A binder at this site on serine O-acetyltransferase from Niabella had to cover a chemically mixed, mostly helical surface, where small serine, threonine and alanine side chains lay among exposed tyrosines and aspartates. The problem was to bury the nonpolar patches without stranding the polar groups beside them.

Target sequence: MSSKNFIKLLLQNNAKLGNLPDKDLAHQFIDDIFQFLFIPKTGVNQKESDLEKGFYSLQSHLATLIYDVVNDGAKSQQAVEVFFAALPDIYATLQDDAAAFVANDPAALNVSQILQTYPGFYAIAVYRISNQLRKQGIRGLPRLFAEYAHSKTGIDIHPYATIGKNFL

Starting design, a 63-residue minibinder: SILDRLSREELARLAYKSFKILYRLFKETGDPDVEDAYFRFPETLMADGSPLGAIEIFLESQQ

No assay was run: every structure and binding outcome here was computed by a model that predicts structures. In the starting complex, the binder's first helix laid Y16, F19 and Y23 along the target, with charged residues around them, while its second helix covered the target's K53 to S60. Each step mutated the working design, the best found up to that point, and was compared with it.

Step 1 combined A12S, P42M and E43Q, and predicted binding was much weaker. In the binder's second helix, P42 had sat against the target's Y56, S57 and S60. Methionine kept Y56 and S57 but lost S60, and Q43 gave up the glutamate's contact with Y56. S12, like alanine, only grazed target G73. Poorer coverage by the second helix may have been the cause, though no mutation was tested alone.

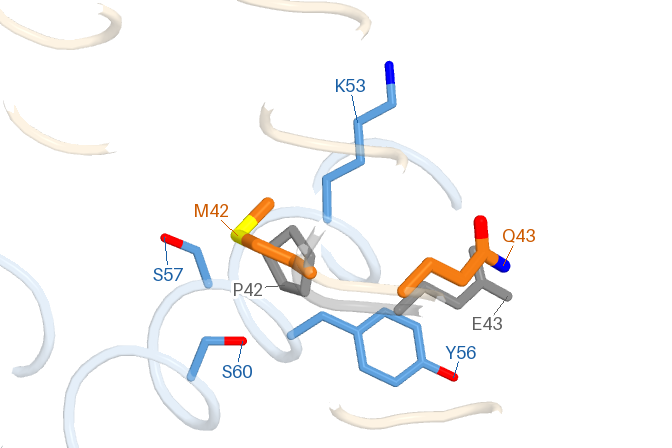
P42M and E43Q near target Y56, S57 and S60, with old side chains in gray, new ones in orange and target residues in blue. Each close-up shows one of several predicted models, with close polar atoms joined by dashes; some don't hold up in repeat predictions, and the text doesn't count them.

With E9L and Y38N in step 2, the modelled interface deteriorated sharply, and the binder could no longer be placed reliably. Its E9, in the first helix, had hydrogen-bonded to target Y67 and the backbone of loop-adjacent G73, which a leucine side chain cannot do. Its Y38 had rested on target S57. Either loss could have been responsible.

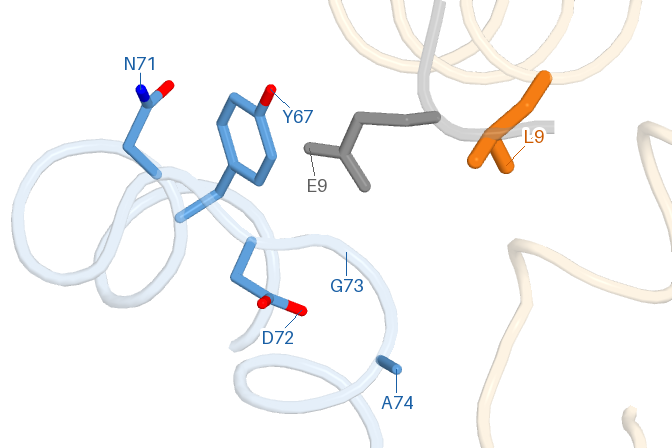
E9L, overlaid on the earlier design's pose, beside target Y67, D72 and G73.

Step 3 introduced Y23H, F39E and L45H, which were predicted to weaken binding greatly. The model settled on no dependable arrangement. Binder Y23 had covered target L25, Q28 and H61 and hydrogen-bonded to D32, F39 had leaned on K53, and L45 had only brushed S60. Making all three more polar may have cost nonpolar packing, either at the interface or within the binder.

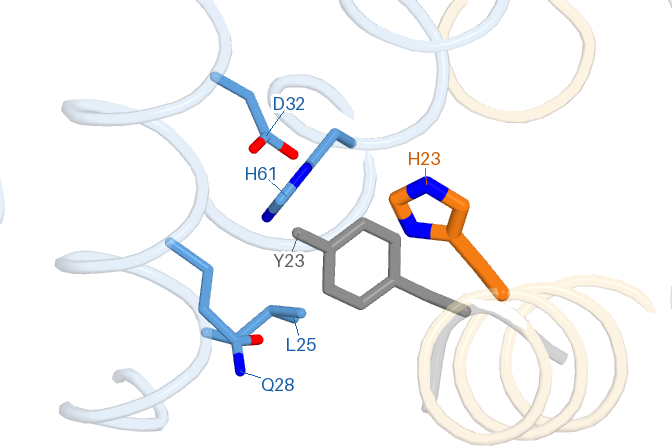
Y23H, superimposed on the earlier design's pose, with target L25, Q28, D32 and H61.

K20F, alone in step 4, made predicted binding far weaker and left the binder's position uncertain. The lysine had done two jobs from the first helix, laying its carbon chain on target L25 and T64 and forming a salt bridge with D68. Phenylalanine presumably failed because it put a rigid, uncharged ring beside that carboxylate.

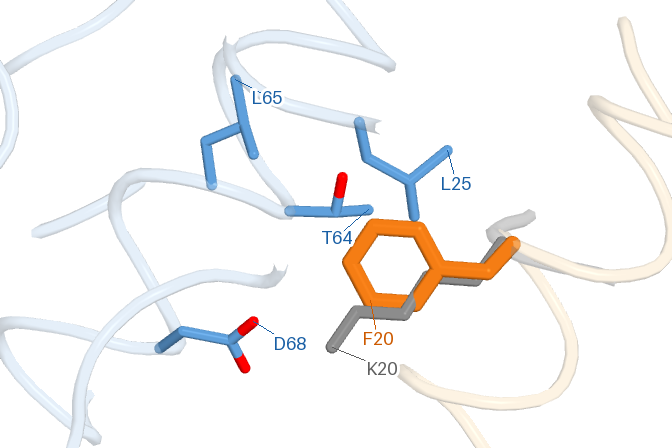
K20F among target L25, T64, L65 and D68.

Step 5 was Y16F, and the modelled interface improved. Both rings packed on target A63, T64 and Y67, so the contacts did not explain the difference. The tyrosine hydroxyl had shown no hydrogen bond to the target, and removing it may have avoided burying an unpaired polar group. F16 entered the working design.

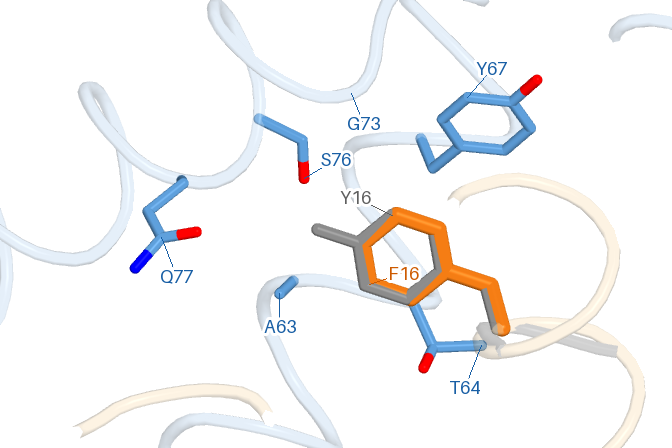
Y16F beside target A63, T64 and Y67.

After E9S in step 6, predicted binding was much weaker, with no trustworthy placement of the binder. Serine can form hydrogen bonds, but it is short and uncharged, and it probably could not reproduce the glutamate's bonds to target Y67 and the G73 backbone.

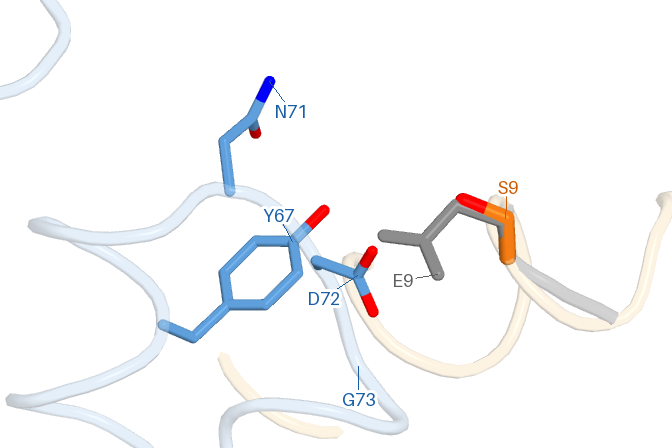
E9S, laid over the earlier design's pose, near target Y67, D72 and G73.

Step 7 paired F19H with F39L, and the modelled interface deteriorated badly. Binder F19 had covered target S60, H61 and T64. Histidine hydrogen-bonded to S60 and T64 but packed only on S60, and L39 lost touch with K53. Elsewhere, binder E9 and Y23 lost their hydrogen bonds to target Y67 and D32. The new bonds apparently could not repay the lost packing, although the two mutations were not separated.

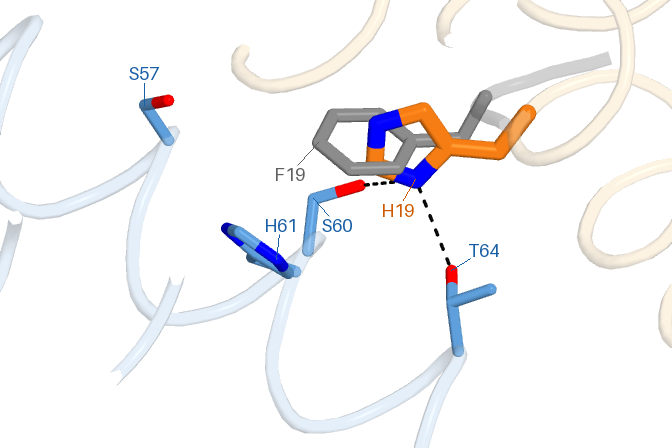
F19H facing target S60, H61 and T64.

E9R, in step 8, was predicted to weaken binding severely, and no reliable complex emerged. Binder E9 lay close to the like charge of target D72, so a positive residue might have seemed a better match. Arginine, however, cannot accept a hydrogen bond from a backbone amide, the likely role of the carboxylate at G73.

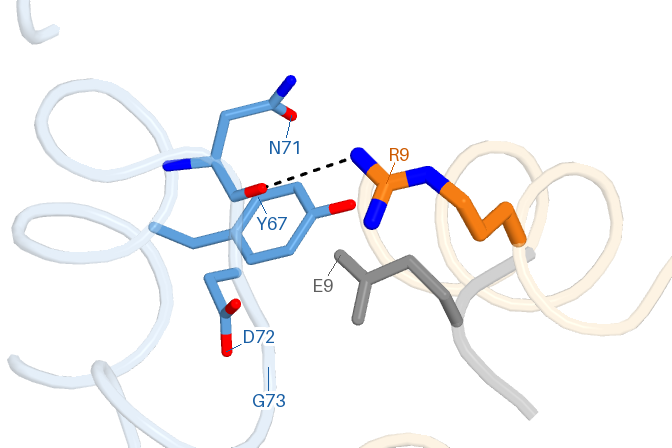
E9R near target Y67, N71, D72 and G73.

Step 9 brought A12L and F39H, and predicted binding was stronger. Where binder A12 had hardly reached target G73, leucine packed on G73 and Q77, and binder R8 gained a hydrogen bond to Q77. H39 made only faint contact with target K53, and E9 lost its bond to Y67. Filling the space over the glycine was the likelier source of the gain, but this was not isolated. Both mutations were kept.

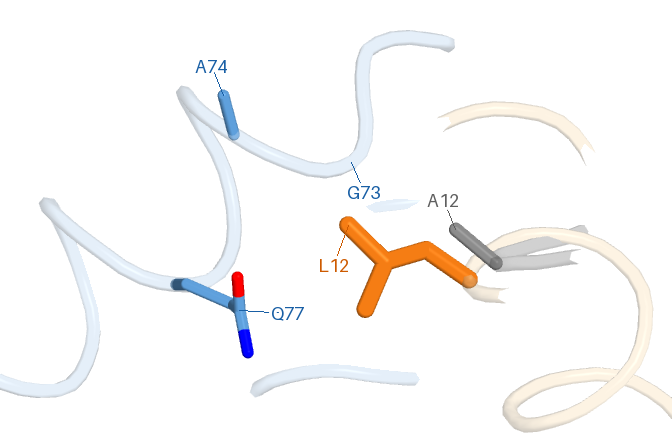
A12L beside target G73, A74 and Q77.

R13K, F16I and M46F together, in step 10, left predicted binding far weaker. K13 still lay on target Y67, but I16 missed S76, which F16 had reached in the working design. F46 added Y56 and V80 to the methionine's contacts with Q59 and S60. Further along the first helix, binder Y23 and K27 both lost their bonds to target D32, suggesting that the altered side chain shapes had shifted the binder.

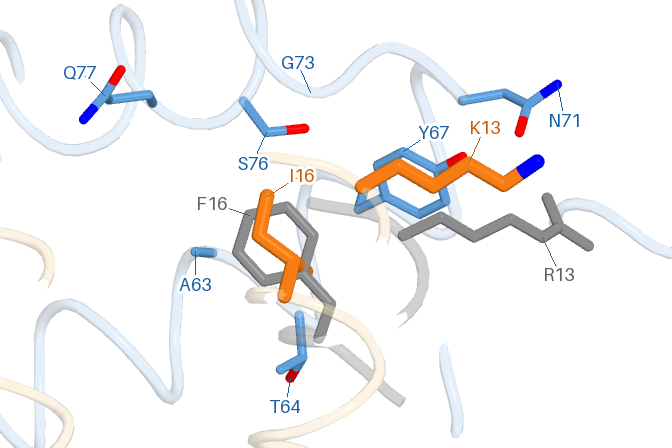
F16I and R13K near target A63, T64, Y67 and S76.

In step 11, the modelled interface deteriorated with F16Y, V34I and D48E. Binder positions 34 and 48 made no lasting contact with the target before or after. The restored tyrosine packed on A63, T64 and Y67 but not S76. Together with step 5, this suggested that the patch suited a ring without a hydroxyl.

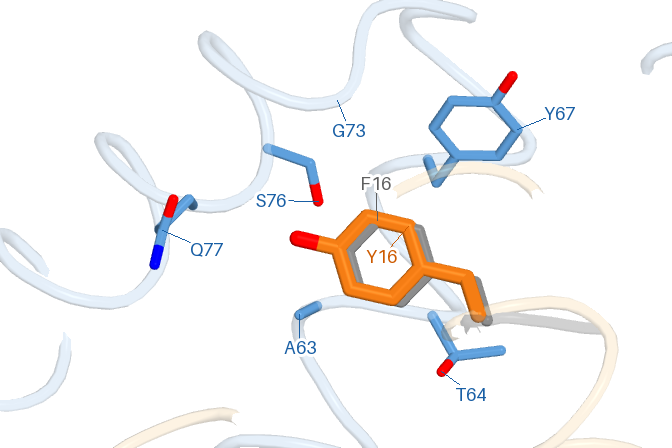
F16Y with target A63, T64, Y67 and S76.

Step 12 combined P42F and A47I, and predicted binding weakened greatly. F42 reached target K53 but left S60, while binder E43 lost its contact with Y56. I47 stayed on Y56, as alanine had. The pattern recalled the methionine in step 1 and hinted that a large residue at 42 kept the second helix from seating closely.

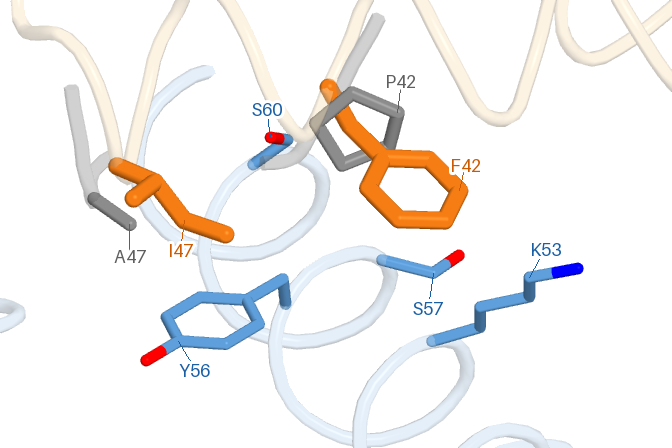
P42F and A47I near target K53, Y56, S57 and S60.

Y23V, R24E and A47V, in step 13, were predicted to weaken binding by a wide margin. Of the tyrosine's target partners, valine kept only L25. E24 replaced a salt bridge to target D22 with an encounter between like charges, and binder K27 lost its salt bridge to D32. V47 remained on Y56. Lost ring packing and charge repulsion were both plausible causes.

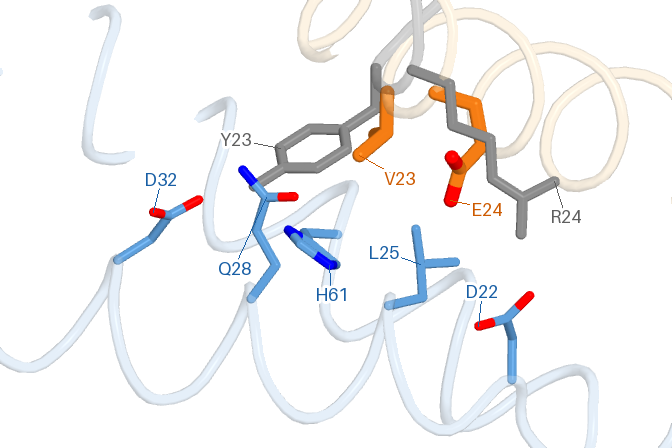
Y23V and R24E beside target D22, L25, Q28, D32 and H61.

Step 14 introduced K27R, D33A and P42N, and the modelled interface improved. N42 preserved the proline's packing on target Y56, S57 and S60 and added a hydrogen bond to S60, as might suit a compact amide among serines. R27 maintained the salt bridge to D32, and position 33 stayed off the interface. Binder Y38 gained a hydrogen bond to target S57, but it had also done so in steps 1 and 12. N42 offered the clearest explanation, though an unproven one, and all three mutations were carried forward.

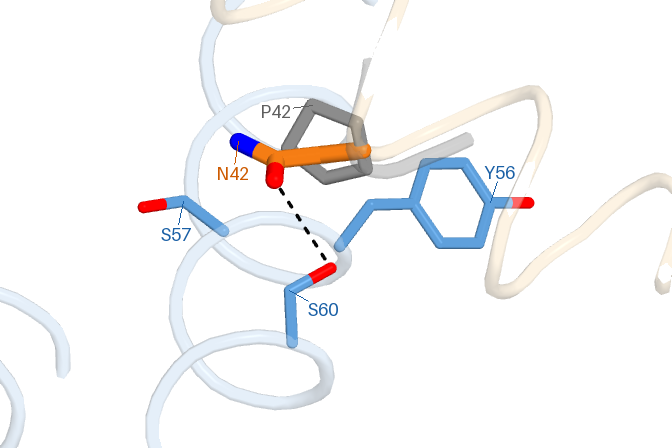
P42N with target Y56, S57 and S60.

With E9D and F19W in step 15, predicted binding was essentially unchanged. Aspartate kept the hydrogen bond to the target's G73 backbone, supporting the idea that position 9 needed a carboxylate. W19 retained S60, H61 and T64 and extended to L25, while binder N42 stopped packing on S60. Neither mutation was adopted.

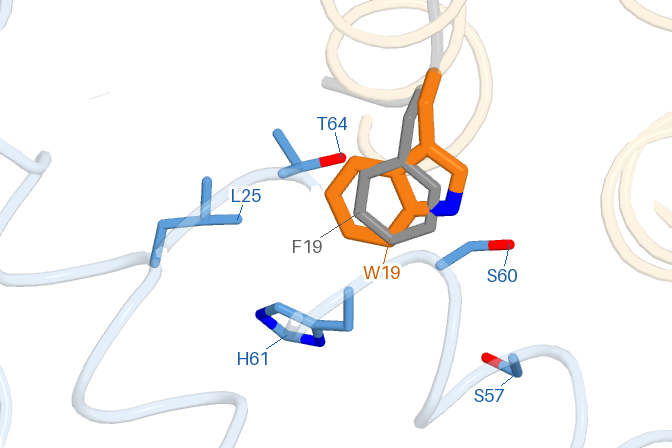
F19W among target L25, S60, H61 and T64.

Step 16 made L12I, Y23F and R27L, and the modelled interface held about level. F23 kept the ring contacts with target L25, Q28 and H61, and L27 packed on Q28, but neither bonded to D32. I12 and binder R8 lost Q77, while E9 and R13 gained hydrogen bonds to target Y67. The D32 bonds thus seemed dispensable, at least with these compensations. The working design stayed as it was.

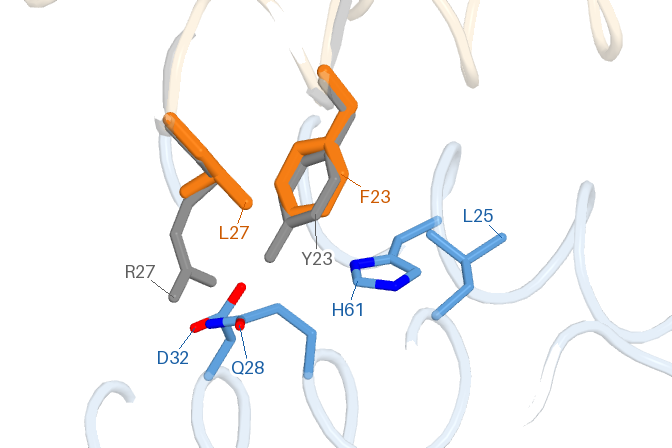
Y23F and R27L near target L25, Q28, D32 and H61.

K20R, in step 17, made no appreciable difference to predicted binding and was not kept. Arginine lost target L25 but preserved the packing on T64 and the salt bridge to D68. Set against K20F, this pointed to a flexible, positive side chain as the requirement.

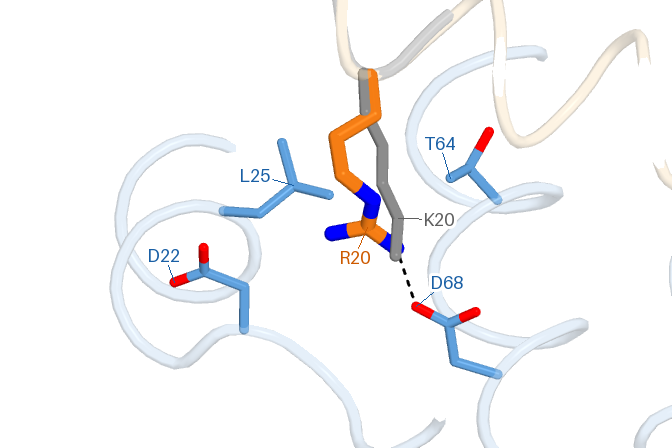
K20R beside target L25, T64 and D68.

For E43Y in step 18, predicted binding stayed about the same. Tyrosine packed on target Y56 just as glutamate had, so an aromatic partner there brought no evident benefit, and E43 remained.

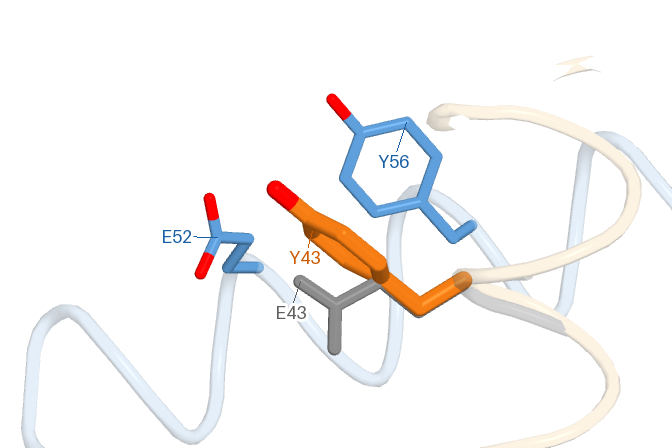
E43Y next to target E52 and Y56.

The best design was the one from step 14, carrying A12L, Y16F, K27R, D33A, F39H and P42N. Its interface was modelled with confidence, and its predicted binding was much stronger than that of the starting design.

Final sequence: SILDRLSREELLRLAFKSFKILYRLFRETGDPAVEDAYHRFNETLMADGSPLGAIEIFLESQQ

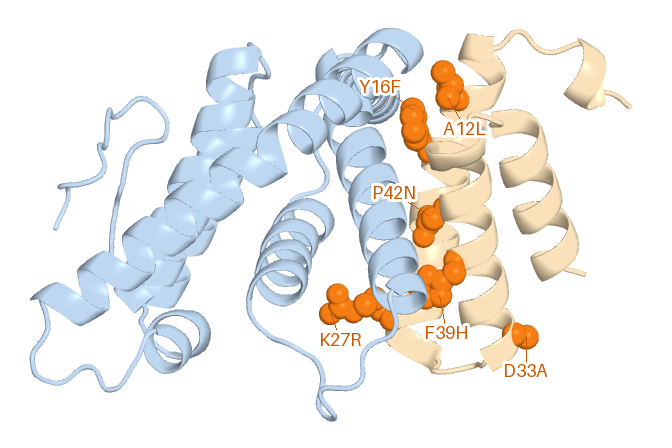
The final complex, with the target in pale blue, the binder in pale orange and side chains that differ from the start as orange spheres.

Overall, the predictions favored aromatic rings along the binder's first helix: phenylalanine at 16 over target A63, T64 and Y67, phenylalanine or tryptophan at 19 over S60, H61 and T64, and tyrosine or phenylalanine at 23 over L25, Q28 and H61. Around these, they favored a carboxylate at 9 for the target's G73 backbone, lysine or arginine at 20 for D68, and a branched nonpolar residue at 12 over G73. On the second helix, they favored a compact residue at 42, with asparagine bonding to target S60 in the best design.

Single mutations argued against serine or arginine at 9, phenylalanine at 20 and a ring hydroxyl at 16. With less certainty, because other mutations accompanied them, the predictions also disfavored isoleucine at 16, histidine at 19 or 23, valine at 23, an acid at 24 facing target D22, and bulky side chains at 42.